# Shaping a nanobody against a cyanophycin synthase-like domain

The target was a cyanophycin synthase-like N-terminal domain-containing protein from Eggerthellaceae, possibly just one domain of it.

Target sequence: MLVLERIAVRADRISVLVRLAPGAPRRTDAALAARVVAAFPDLPRHACVNDRGSTFSAVMNDTPLPHLLEHLVISLMLRDDATPAHAVHVGTTEWLNEAEGLARVEVTYTDDLVALRALRDATAFLNDEGRE

The site spanned the target's N-terminal strand, from Leu2 to Val9, and a neighbouring helix face running from Asp112 to Asn127. The binder was a 119-residue nanobody, numbered sequentially rather than by an antibody scheme.

Starting nanobody: EVQLVESGGGVVQPGGSLRLSCAASGSIFSIYLMAWYRQAPGKQRELVALIDSEGSITSADSVKGRFTISRVNAKDTVYLQMNSLRPEDTALYYCYMIDQVGGNLYDYWGQGTLVTVSS

All structures and effects on binding described here came from computation, not experiment. Each step was built on, and compared with, the best design so far, called the incumbent.

## The strand edge and the adjoining helix

Step 1 changed the binder's Tyr32 to Trp and Gln100 to Trp, and predicted affinity was far lower. Tyr32 had hydrogen-bonded to the target backbone from Leu4 to Ile7, and Gln100 to that of Leu4. No reliable pose remained, perhaps because the bulky indoles could not fit against the strand.

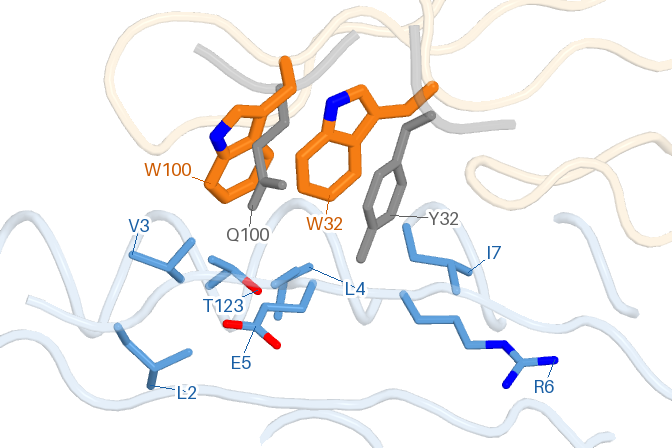
Tyr32 to Trp and Gln100 to Trp by target Leu4 to Ile7, with old side chains gray, new ones orange and target residues blue. Each close-up shows one of several predicted models, with close polar atoms joined by dashes; the text counts only contacts that most of the models share.

Step 2, Leu33 to Ile with Asn104 to Thr, was predicted to be harmless but no improvement, so it was not kept. Ile33 lay against target Ile7 as leucine had. Thr104 gave up the hydrogen bond to target Asn127, and Tyr32 lost some backbone bonds, suggesting these were dispensable.

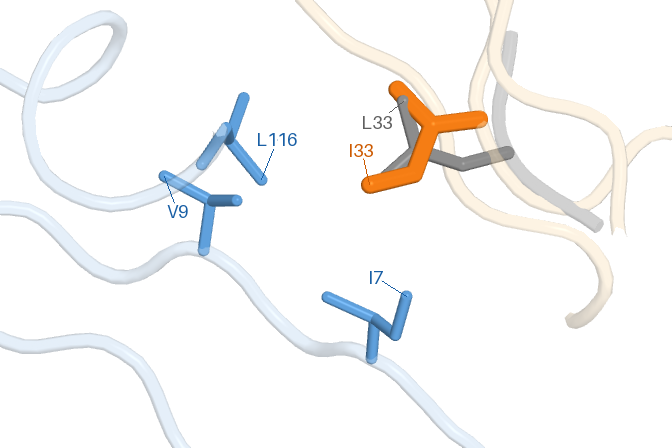
Leu33 to Ile near target Ile7, Val9 and Leu116.

In step 3, Leu105 to Glu sent computed binding sharply down. Leucine had nestled between strand and helix, against target Leu4, Ile7, Leu119 and Arg120. The variant had no dependable pose, probably because burying a carboxylate among greasy side chains was too costly, even near an arginine.

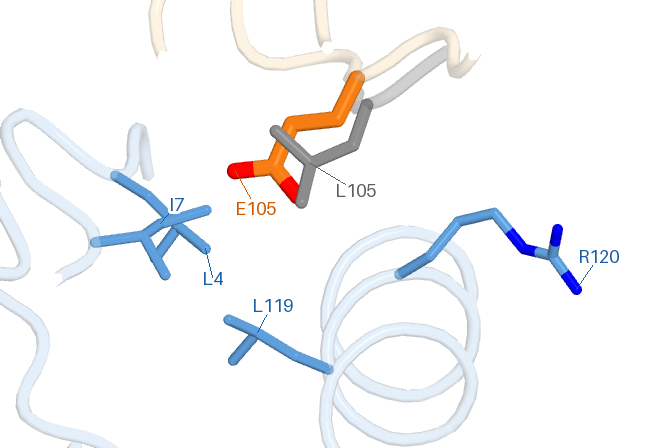
Leu105 to Glu, overlaid on the earlier pose, with target Leu4, Ile7, Leu119 and Arg120.

## Contacts around target Val9 and Leu119

Step 4 paired Leu50 to Phe with Thr58 to Ser and ranked far lower. Phe50 reached target Ala8 as well as Val9, but Ser58 only grazed Val9, losing threonine's backbone hydrogen bond there and its packing against Val9 and Arg10. Either that loss or the larger ring could have been responsible.

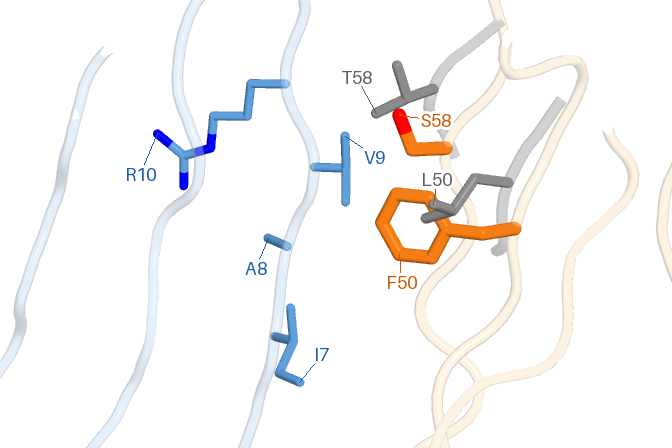
Leu50 to Phe and Thr58 to Ser beside target Ile7 to Arg10.

With Leu50 to Met and Gly103 to Tyr, step 5 was expected to be a much weaker binder. Leu50 had covered target Val9, and the Gly103 backbone had hydrogen-bonded to target Asn127. The complex could not be modelled convincingly; tyrosine may have crowded the loop, though methionine's share was unknown.

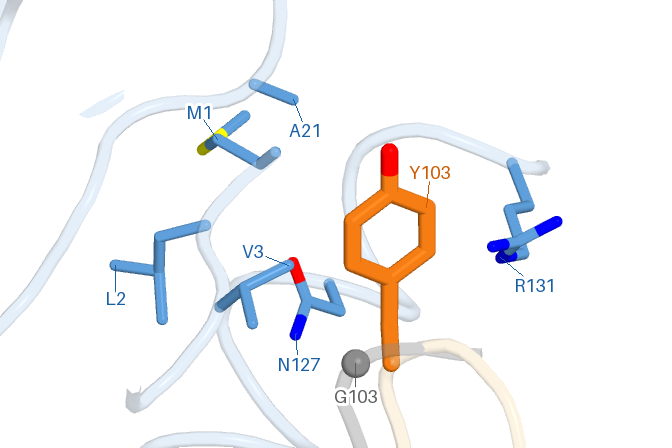
Gly103 to Tyr near target Met1, Leu2, Val3 and Asn127.

Step 6, Ser56 to Phe with Leu105 to Val, was predicted to be very harmful. Its pose was uncertain. Phenylalanine could not supply serine's hydrogen bond to target Arg6, and valine was plausibly too short for leucine's pocket.

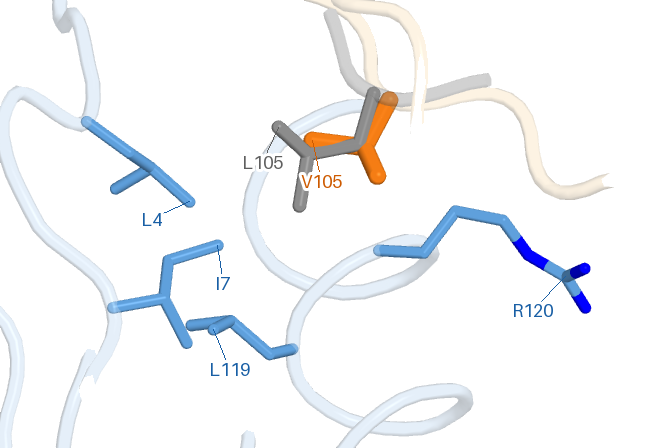
Leu105 to Val among target Leu4, Ile7, Leu119 and Arg120.

Step 7 tried Leu105 to Thr alone, and predicted affinity was lower. Threonine merely brushed target Leu4 and Arg120, leaving Ile7 and Leu119 untouched. Binder Asn104 picked up target Ala124, while Tyr32 lost part of its hold on the strand. The pocket apparently needed a longer, nonpolar side chain.

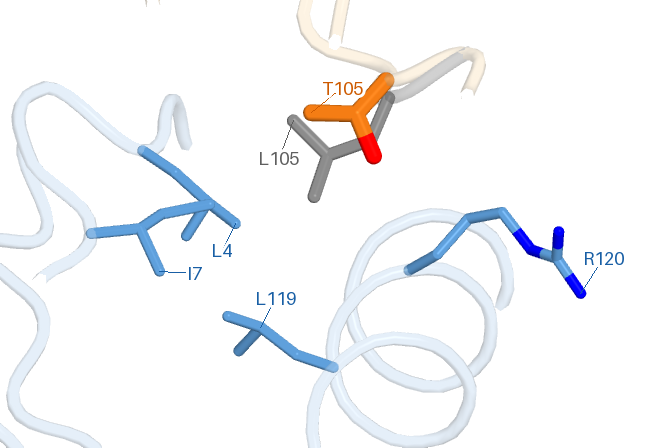
Leu105 to Thr facing target Leu4, Ile7, Leu119 and Arg120.

## Around the target's Arg6 and Arg120

Computed binding fell steeply in step 8, Asp52 to Gln with Gly102 to Ile. Asp52 had formed a salt bridge with target Arg6, whereas Gly102 had hardly met target Met1. With no trustworthy pose, lost charge could not be separated from strain caused by a branched residue in CDR3.

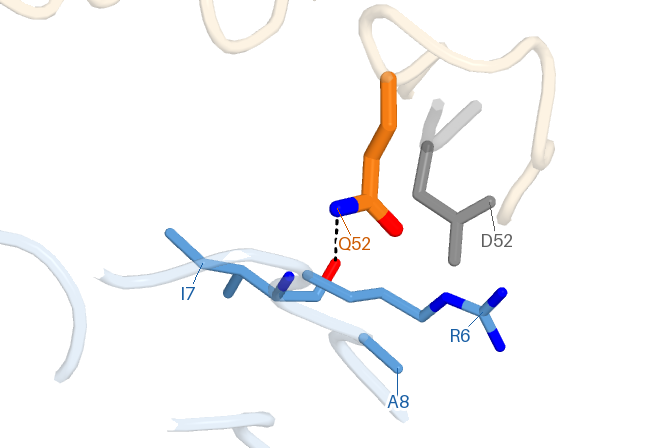
Asp52 to Gln beside target Arg6, Ile7 and Ala8.

Step 9, Ser30 to Asn with Glu54 to Tyr, ranked higher and became the incumbent. Position 30 made no lasting target contact either way. Tyr54 rested on target Arg6 as glutamate had, although Tyr32 lost its bond to that residue's backbone. An aromatic face suits arginine's flat guanidinium group, a plausible but untested reason for the gain.

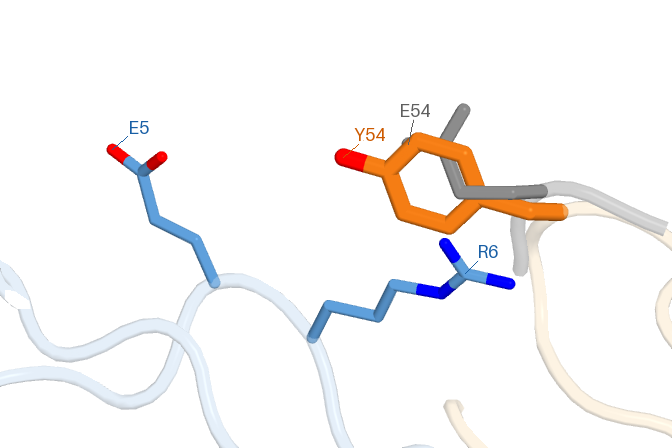
Glu54 to Tyr next to target Glu5 and Arg6.

Ile98 to Gly with Asp107 to Ser, step 10, gave far lower predicted affinity. Ile98 had leaned on target Leu116, and Asp107 had been salt-bridged to target Arg120. Removing both of these helix contacts left no credible pose.

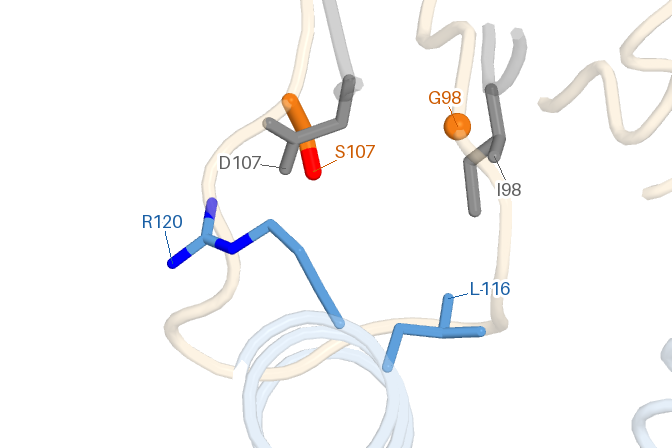
Asp107 to Ser and Ile98 to Gly, overlaid on the earlier pose, with target Leu116 and Arg120.

Step 11 combined Leu33 to Ile with Ser53 to Asn, and computed binding went up. Both were carried forward. Ile33 kept the contact with target Ile7, while Asn53 hydrogen-bonded to the backbone of target Glu5, where serine had made no stable contact. Since Ile33 had been part of a neutral pair in step 2, the longer amide was the likelier contributor, though it was never tested alone.

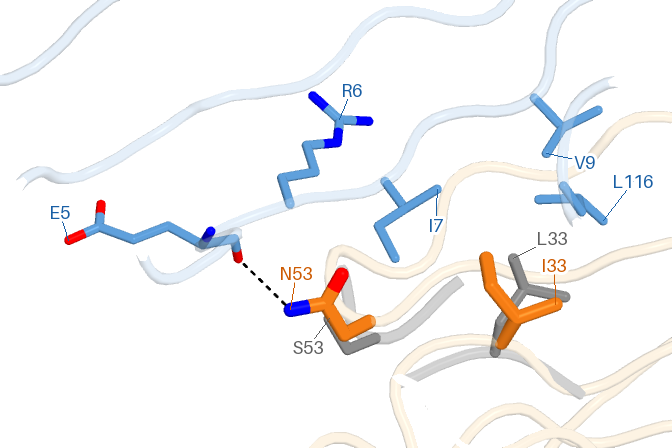
Leu33 to Ile and Ser53 to Asn near target Glu5, Arg6, Ile7 and Val9.

## The target's N-terminus and helix face

Step 12, Gly102 to Leu with Gly103 to Pro, was expected to be a weaker binder. Leu102 gained target Val3, and Pro103 touched target Met1 and Asn127 while keeping the backbone hydrogen bond. However, binder Gln100 and Leu105 stopped packing against target Leu4, and Asn53 lost its bond. A stiffer loop may have traded central contacts for peripheral ones.

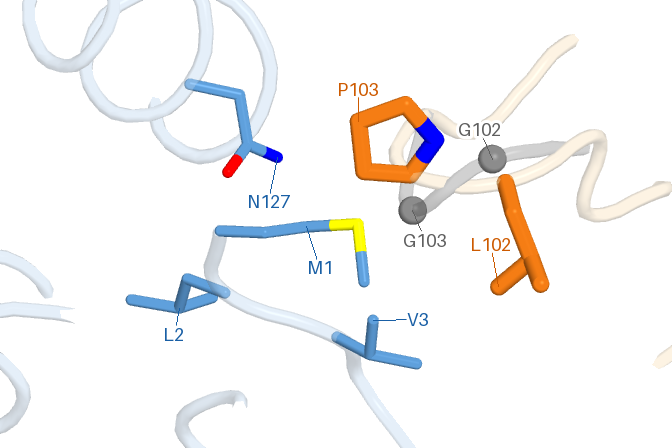
Gly102 to Leu and Gly103 to Pro by target Met1 to Val3 and Asn127.

Step 13 introduced Tyr96 to Glu and Leu105 to Lys, and ranked much lower. Tyr96 had covered target Leu113 and Leu116, and Leu105 had filled its pocket. No clear binding mode emerged, consistent with charges being unwelcome on these hydrophobic surfaces.

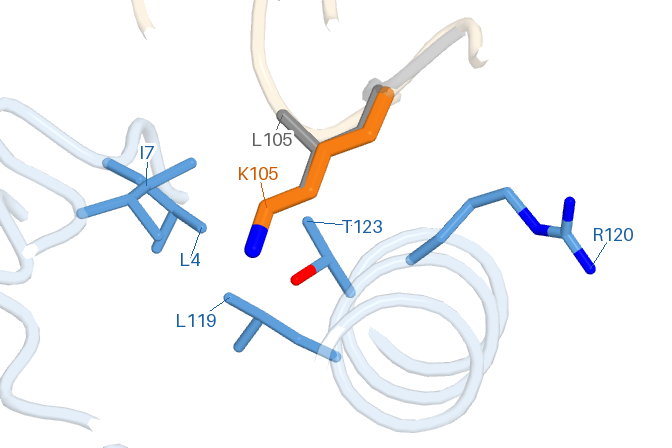
Leu105 to Lys, overlaid on the earlier pose, with target Leu4, Ile7, Leu119 and Arg120.

Leu50 to Arg with Tyr54 to His, step 14, was predicted to be harmful. Arg50 still touched target Val9 and added a salt bridge to target Asp112, and His54 stayed on target Arg6, but Asn53 lost its backbone bond. The new ion pair may not have repaid the cost of shielding arginine from water, or the smaller ring may have mattered.

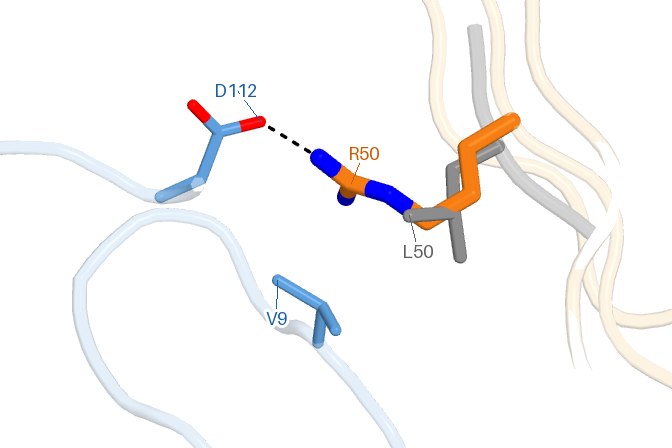
Leu50 to Arg with target Val9 and Asp112.

## Along the strand from Leu4 to Ile7

In step 15, Gln100 to Asn made predicted affinity far lower. Glutamine had packed against target Leu4 and hydrogen-bonded to its backbone; asparagine only skimmed Val3 and Leu4. Binder Asn104 also lost its bond to target Asn127, and added packing by Thr58 did not compensate. One methylene shorter, the amide apparently could not reach.

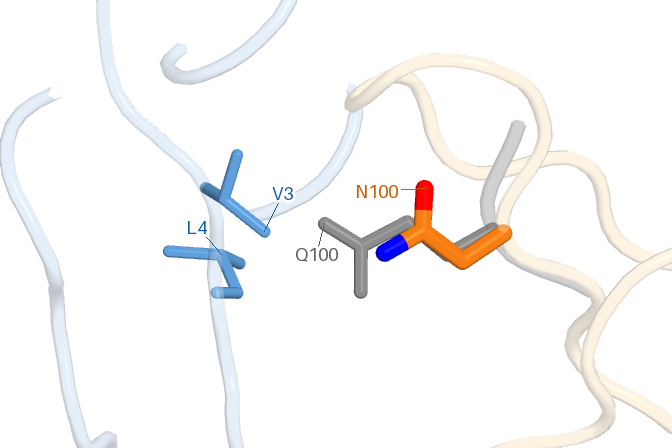
Gln100 to Asn beside target Val3 and Leu4.

Step 16, Tyr32 to Leu, was expected to be a stronger binder and became the incumbent. By then tyrosine only bonded to the target's Leu4 backbone and touched Glu5. Leucine instead packed against target Ile7, which binder Leu105 released, and Tyr54 gained target Leu17. A compact hydrophobe seemed to suit this spot better than an aromatic ring.

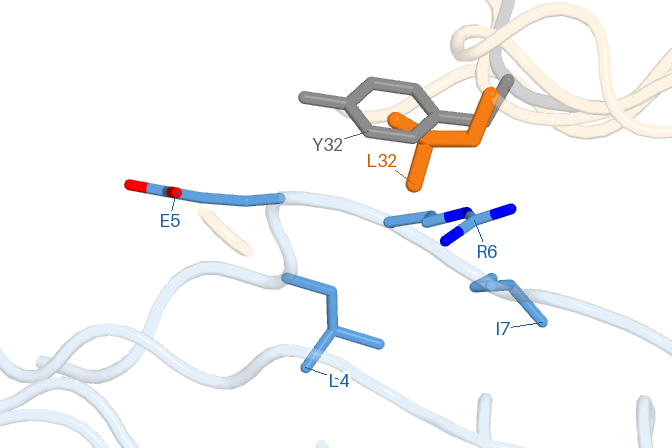
Tyr32 to Leu along target Leu4 to Ile7.

Step 17, Asp52 to Gly with Tyr54 to Gly, left computed binding about level and was not kept. The salt bridge to target Arg6 and the packing on Arg6 and Leu17 disappeared, as did binder Tyr96's contact with target Leu116. In possible compensation, Asn53 settled against target Arg6 and bonded to the Ile7 backbone, and binder Leu47 met target Asp112.

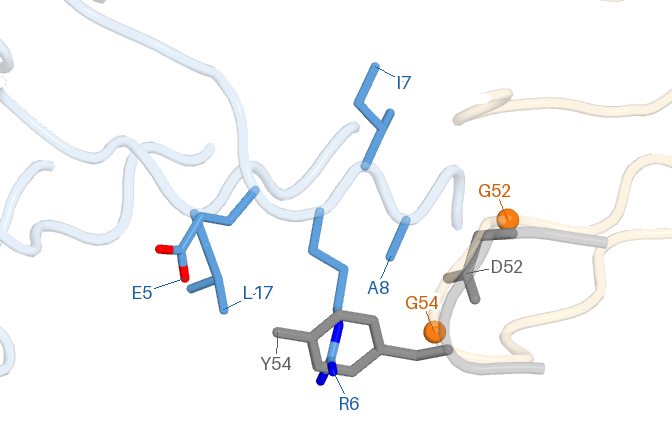
Asp52 to Gly and Tyr54 to Gly near target Glu5 to Ala8 and Leu17.

## The whole interface

The best design came from step 16 and ranked far higher than the start, with a confidently predicted interface. It carried Ser30 to Asn, Tyr32 to Leu, Leu33 to Ile, Ser53 to Asn and Glu54 to Tyr.

Final nanobody: EVQLVESGGGVVQPGGSLRLSCAASGSIFNILIMAWYRQAPGKQRELVALIDNYGSITSADSVKGRFTISRVNAKDTVYLQMNSLRPEDTALYYCYMIDQVGGNLYDYWGQGTLVTVSS

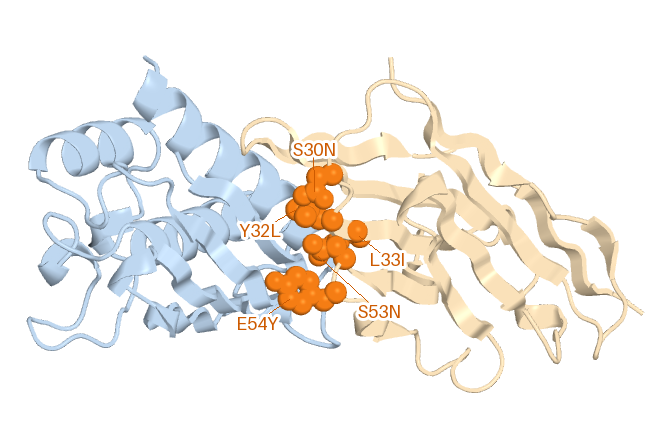
The final complex, target pale blue and binder pale orange, with side chains that differ from the start as orange spheres.

The predictions favored a binder that joined hydrophobic packing to hydrogen bonds along the target's strand. The clearest preferences were leucine at 105, between strand and helix, glutamine at 100, long enough to reach the target's Leu4 backbone, and leucine at 32, on target Ile7.

Support came only from paired substitutions for Asn53 and Thr58 on the strand backbone, Leu50 on target Val9, Tyr96 and Ile98 on the helix leucines, and Asp107 opposite target Arg120. Asp52 and Tyr54 suited target Arg6 but were jointly replaceable.

The predictions argued against charged or short side chains at 105 and a shorter amide at 100. Less certainly, they also discouraged bulky replacements for Gly102 and Gly103, and new charges on the hydrophobic patches.